# Editing a minibinder against a CHRD domain

The target is a CHRD domain-containing protein from Acidobacteriota.

Target sequence: MLPSVAGLAVAALGLTAAGGHLAAQARTYAARLSPVPITVAMQDTVAGQGAATASLTGSTLTIEGTFEGLKSAATVARLHLAPRGVRGPAIGDLTVARATSGVVRGAVDLTDRQRQALEKSALYIQIHSEKAPDGNLWGWLVPQEVTR

Starting binder: SEFENLSPEEREEAEEMLEGFLEIFRAKGLGEDNPKVKLFIKQFREEAKRGVDEQLLIKHTYDARQVLQ

Backbone model:
Amino acid sequence: MLPSVAGLAVAALGLTAAGGHLAAQARTYAARLSPVPITVAMQDTVAGQGAATASLTGSTLTIEGTFEGLKSAATVARLHLAPRGVRGPAIGDLTVARATSGVVRGAVDLTDRQRQALEKSALYIQIHSEKAPDGNLWGWLVPQEVTR
Amino acid sequence: SEFENLSPEEREEAEEMLEGFLEIFRAKGLGEDNPKVKLFIKQFREEAKRGVDEQLLIKHTYDARQVLQ
Repeated sequence: MLPSVAGLAVAALGLTAAGGHLAAQARTYAARLSPVPITVAMQDTVAGQGAATASLTGSTLTIEGTFEGLKSAATVARLHLAPRGVRGPAIGDLTVARATSGVVRGAVDLTDRQRQALEKSALYIQIHSEKAPDGNLWGWLVPQEVTR
Repeated sequence: SEFENLSPEEREEAEEMLEGFLEIFRAKGLGEDNPKVKLFIKQFREEAKRGVDEQLLIKHTYDARQVLQ
């Protein structure tokens, strides 16, 4: 029912807003890398999973992560600016292993606006591959709390 | 259940989250026989095995918009 959709979407948006408050207290971030939205036909070309963490020091965001299970070799990876669930422009290049599994990493100097976007969970990582040139895996960086 | 690697609490959260999306689809006339809904369910269940958290919700909120187009 619409209240359930609005509840889930509002919860996601509310969590984003709450995440923004929590992100003001956090210096580390995590992204869960998952397949970009696919059609039935894309199941043979867009697959895999990954995870990344990022640390903000001054204006520099340092990213390290891994991926696995791609159907073709990774080609490029980028950091993008857009609200959760929306595609947006690239704001930095990352290095990615040219294989179906491996490491993704990089460092991006953020402007003040981009740093503010990070604190609102509006930066995402995207990995591309040979058979999925428009995108293979993606995921938003969200604030992470250190657990003991 | 189909979320066999989850704790009982995580499984309940996953089922509730999935049901919420399915209610939205049904409200638009999209039943579980629809290929887009079937793919959504499959993708959701595969991702939920990695844990039930904020990022599961974020990903599938975007995927749900694609189903509703």

Every structure and every effect on binding here comes from computation, not experiment.

1. Should we expect the binder edit R65Q to change binding or leave it intact? Result: predicted binding stays about the same. In helix 3, R65 hydrogen-bonds to the backbone of target G85. The shorter, neutral glutamine cannot be placed reliably, so that bond's fate is unknown. The starting design remains the current lead.

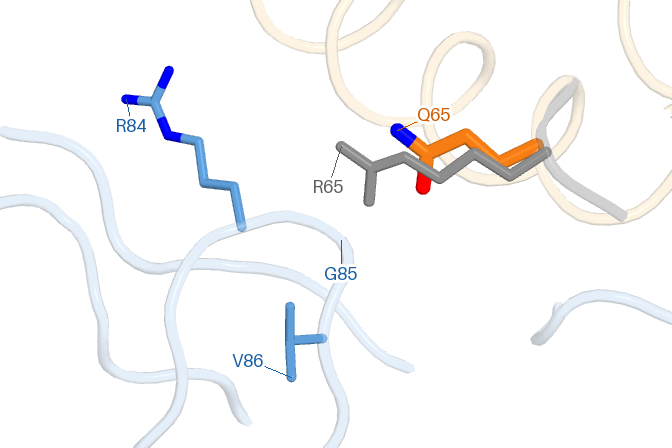
R65Q near target R84, G85 and V86, with the old side chain gray, the new one orange and target residues blue. Throughout, dashed lines are the polar contacts of just the one model drawn; some don't hold up in repeat predictions, and the text doesn't count them.

2. Which binds more tightly, D53Y+E54V+Q66L or the current lead? Result: the current lead, in the prediction. Loop residue D53 and helix 3's E54 form salt bridges with target R32 and R84 respectively, while Q66 rests on target P37. Removing both acids plausibly hurts, but the new pose is uncertain and no edit can be blamed alone.

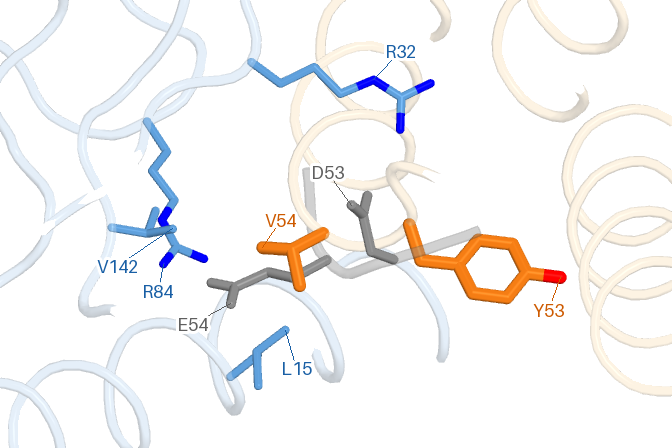
D53Y and E54V, overlaid on the earlier pose, with target L15, R32, R84 and V142.

3. Is Y62F a good or bad idea? Result: neither, as modelled binding holds steady. Helix 3's tyrosine lies against target P37, G85 and W138, whereas phenylalanine meets R84, G85 and W140. An aromatic ring appears sufficient at this stage, even without the hydroxyl. The current lead keeps Y62.

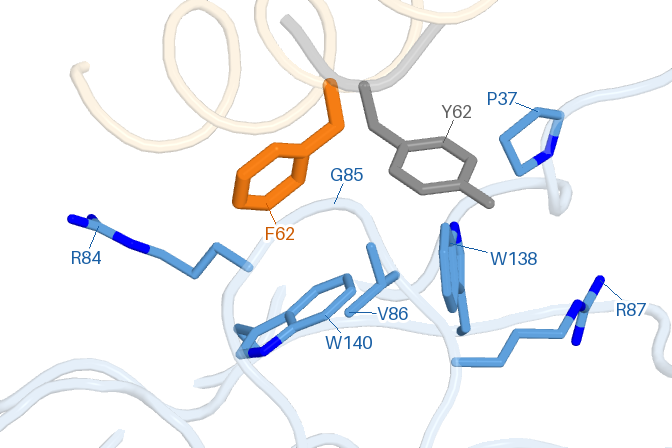
Y62F among target P37, R84, G85, W138 and W140.

4. How does binding shift, if at all, with K42R? Result: no real shift is predicted. K42, in helix 2, hydrogen-bonds to target Q43. Arginine preserves the positive charge and could donate a similar bond, but its placement is unresolved. K42 stays.

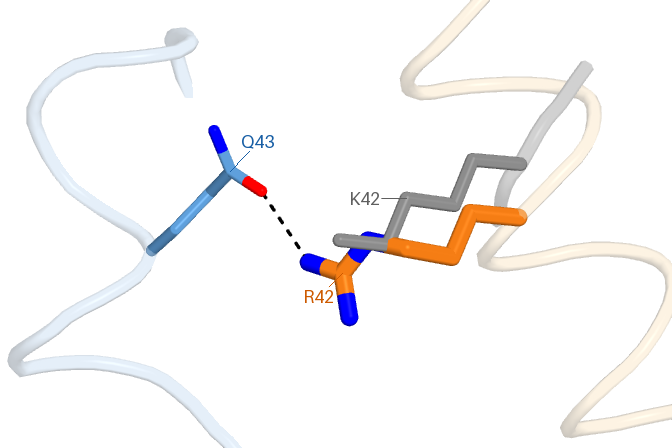
K42R beside target Q43.

5. Does K36N+R45Y+L56F help or hurt? Result: it helps predicted binding. In helix 2, N36 now grazes target T39 and V40, while position 45 still has no lasting contact. In helix 3, F56 packs against target R32, which leucine only brushed, and binder K59 gains a hydrogen bond to target P35's backbone. An aromatic face suits arginine's flat, charged end, though credit cannot be divided among the edits. All three enter the current lead.

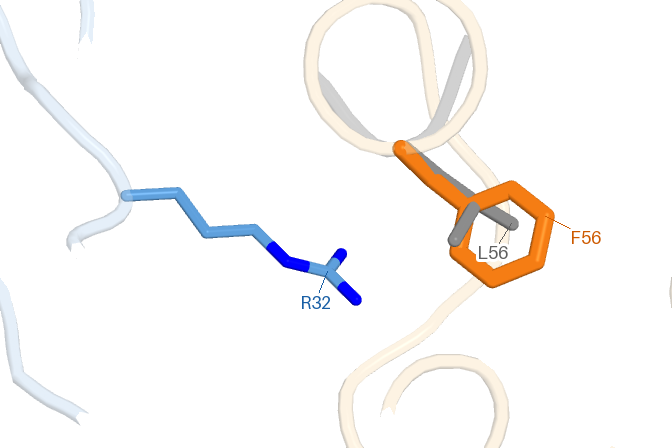
L56F beside target R32.

6. Should we expect P35M+Q55R to alter binding? Result: yes, the prediction worsens. Binder position 35, in helix 2, skims target V40 either way. In helix 3, R55 packs on target A30, A31, R32 and V142 without glutamine's hydrogen bonds to the backbone. Binder I58 and Y62 gain contact with target W140, but E54 loses its salt bridge to target R84. Another positive charge near R32 may be unwelcome, although P35M could also contribute. Neither edit is kept.

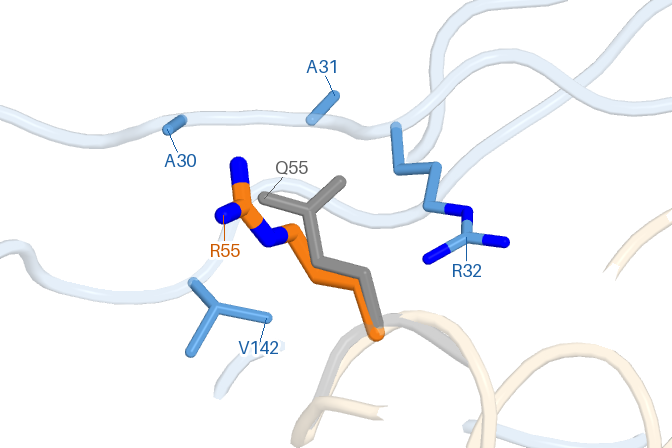
Q55R with target A30, A31, R32 and V142, the old binder overlaid on the new pose.

7. Between R50K and the current lead, which holds the target better? Result: the current lead, by a large computed margin. Despite the like charge nearby, helix 2's R50 packs against target R32 and Q49, and hydrogen-bonds to S34 and the backbones of L33 and G50. The lysine variant has no dependable pose. Lysine probably cannot reproduce the network made by arginine's branched tip.

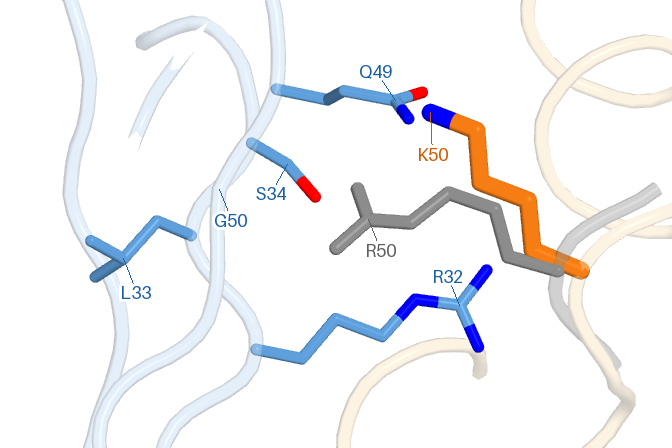
R50K, overlaid on the earlier pose, with target R32, L33, S34, Q49 and G50.

8. What about E15R+E16R, good idea or bad? Result: good, as predicted affinity rises. Neither helix 1 position keeps contact with the target, before or after. Binder R50 gains a backbone hydrogen bond with target R32, but how these distant charge reversals help is unclear. Both join the current lead.

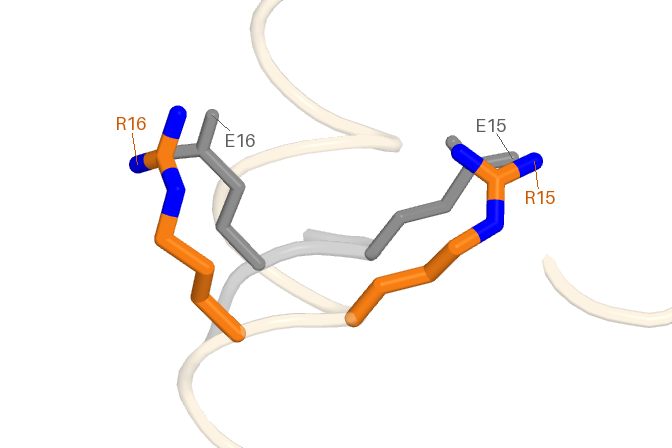
E15R and E16R, with no target residue close enough to draw.

9. Does A48D move binding up, down or not at all? Result: down, in the model. This helix 2 alanine lightly touches target R32. Aspartate forms no salt bridge in its place and loses even that touch, while binder D63 leaves target P37. Being near an arginine is apparently not enough to make an acid useful. A48 stays.

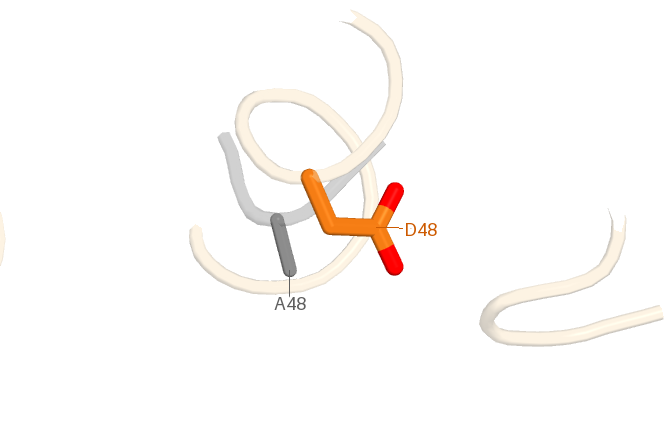
A48D, with no target residue within drawing range.

10. Is K59N a help or a hindrance? Result: a hindrance to predicted binding. From helix 3, lysine lies along target S34 and hydrogen-bonds to the backbone of target P35. Asparagine only hydrogen-bonds to S34, and binder R50 loses its backbone bond with target R32. The shorter side chain probably lacks the reach, so K59 stays.

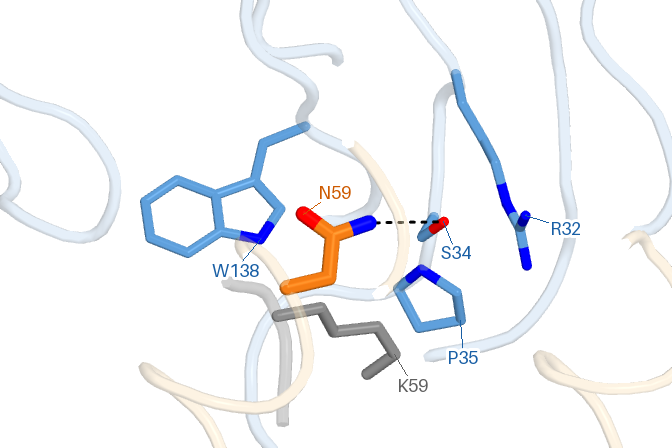
K59N with target R32, S34, P35 and W138.

11. Will Q55H change binding or leave it alone? Result: the prediction changes for the better. In the current lead, glutamine hydrogen-bonds to the backbones of target R32 and W140 and packs on R32 and V142. Histidine gives up those bonds and nestles against A31, R32 and V142. A compact, mostly neutral ring may fit this patch better than a flexible chain. H55 is carried forward.

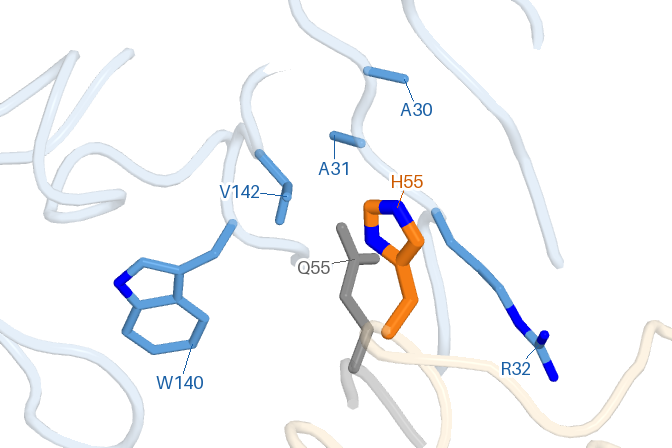
Q55H with target A30, A31, R32, W140 and V142.

12. Which is the tighter binder, E13R or the current lead? Result: they look equivalent in the model. Neither side chain at this helix 1 position stays in touch with the target, so reversing charge on this helix is no general recipe. E13 is retained.

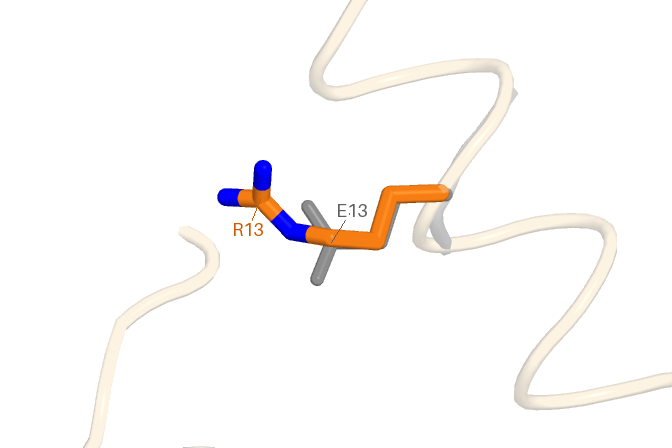
E13R, with no target residue near enough to show.

13. Is D63E a wise move or a poor one? Result: poor, with predicted binding falling sharply. Both acids pack on target P37 from helix 3, so the contacts do not explain the drop. The extra methylene may simply be hard to accommodate. D63 stays.

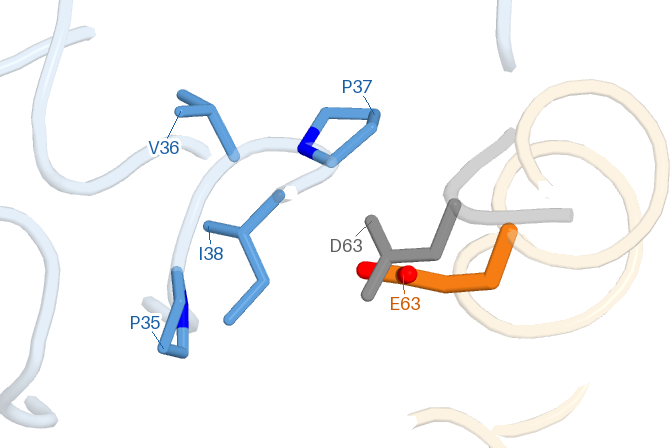
D63E beside target P35, V36, P37 and I38.

14. How does binding respond to D63F? Result: it shifts far downward in the prediction. Phenylalanine also packs on target P37. Binder H55 gains a hydrogen bond to target R32's backbone and Y62 reaches target V86, but K59 comes off target S34. Since glutamate also fares badly, size is a likelier problem than lost charge. The current lead stands.

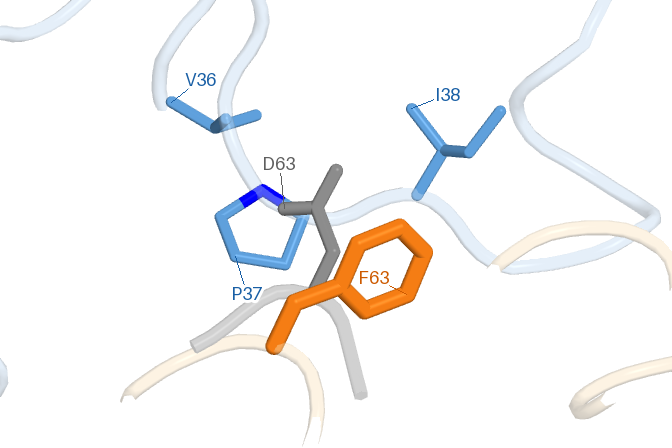
D63F beside target V36, P37 and I38.

15. Does H60S hurt or help? Result: it helps predicted binding greatly. Neither side chain at this helix 3 position has a persistent target contact. Binder Y62 gains a hydrogen bond to target P35's backbone, while binder Q43, F56 and D63 stop packing on target I38, R32 and P37 respectively. A smaller residue may let the helix settle more favorably, though the cause is uncertain. This becomes the current lead.

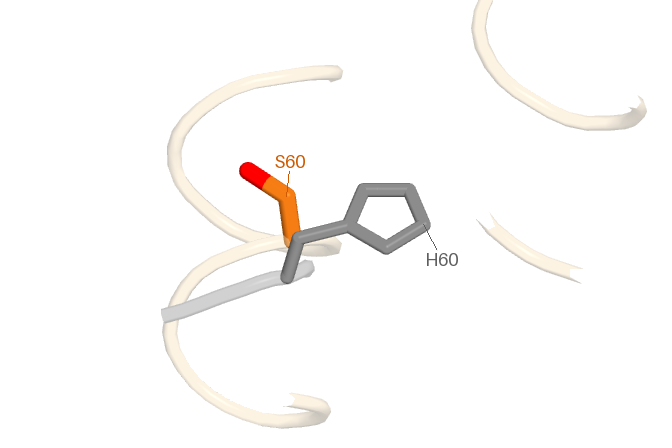
H60S, with no target residue close enough to appear.

16. Should E54D leave binding intact or change it? Result: computed binding is essentially intact. Glutamate packs against target R84 and forms a salt bridge with it, while the shorter aspartate only brushes R84 and V142. That bridge therefore seems dispensable here. E54 stays.

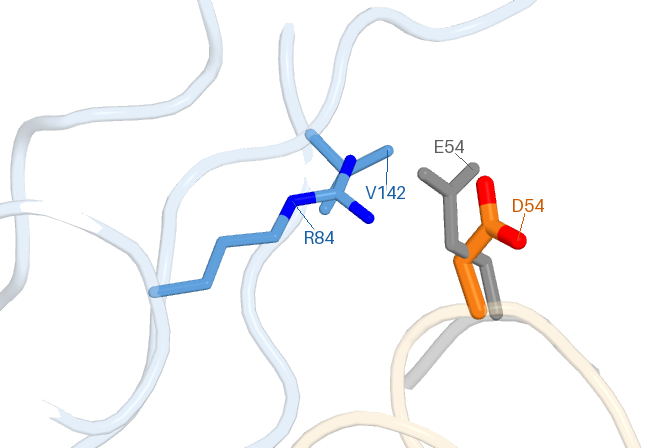
E54D near target R84 and V142.

17. Which comes out ahead, K59R or the current lead? Result: the current lead, with far stronger predicted binding. Arginine keeps the hydrogen bond to target P35's backbone but loses the packing on S34, and the pose moves. Binder Y62 loses its own bond to P35, and R50 and E54 stop packing on target Q49 and R84. New contacts with target V86 and V142 apparently cannot compensate. With asparagine also worse, the site seems to need lysine's long, slim shape.

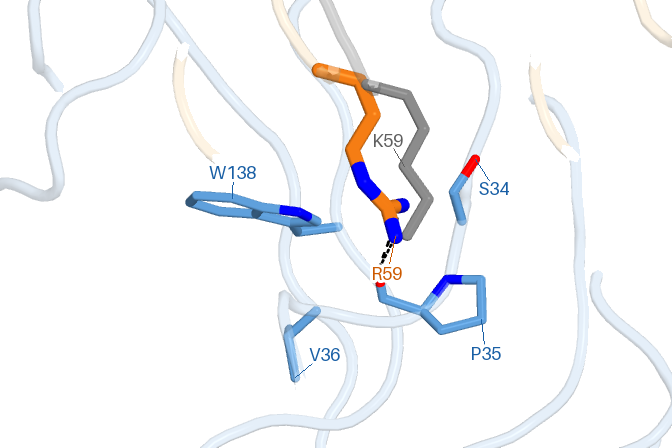
K59R with target S34, P35, V36 and W138.

The best design overall carries E15R+E16R+K36N+R45Y+Q55H+L56F+H60S. It has a confidently modelled interface and is predicted to bind far better than the start.

Final binder: SEFENLSPEEREEARRMLEGFLEIFRAKGLGEDNPNVKLFIKQFYEEAKRGVDEHFLIKSTYDARQVLQ

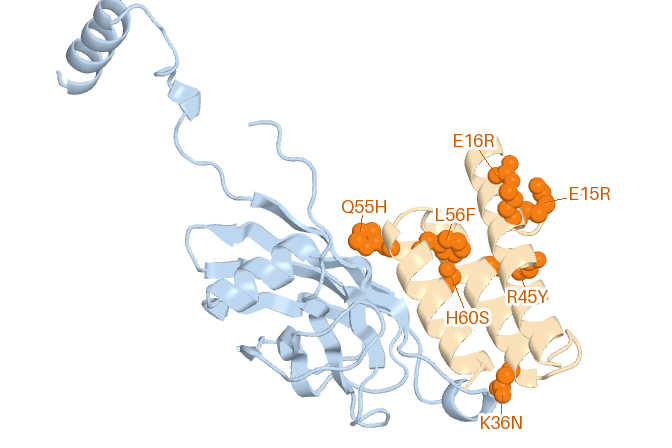
The final complex, with the target pale blue, the binder pale orange and changed side chains as orange spheres.

What does this target want? The predictions favor arginine at binder position 50, bonding to the strands around target S34, and lysine at 59, reaching from target S34 to P35. Binder E47 and D53 pair with target R32, and histidine at 55 packs against target A31, R32 and V142. Hydrophobic L39 covers target I38, T39, V40 and Q43, while I58 meets target R84 and W140, although these two positions were never varied. An aromatic suits 62, where the final tyrosine hydrogen-bonds to target W138 and the P35 backbone. Serine is strongly favored over histidine at 60.

The predictions tolerate similar side chains at binder positions 42 and 54, and glutamine at 65, though the poses for the edits at 42 and 65 are uncertain. They argue against enlarging D63, placing aspartate at 48, or treating lysine and arginine as interchangeable at 50 and 59.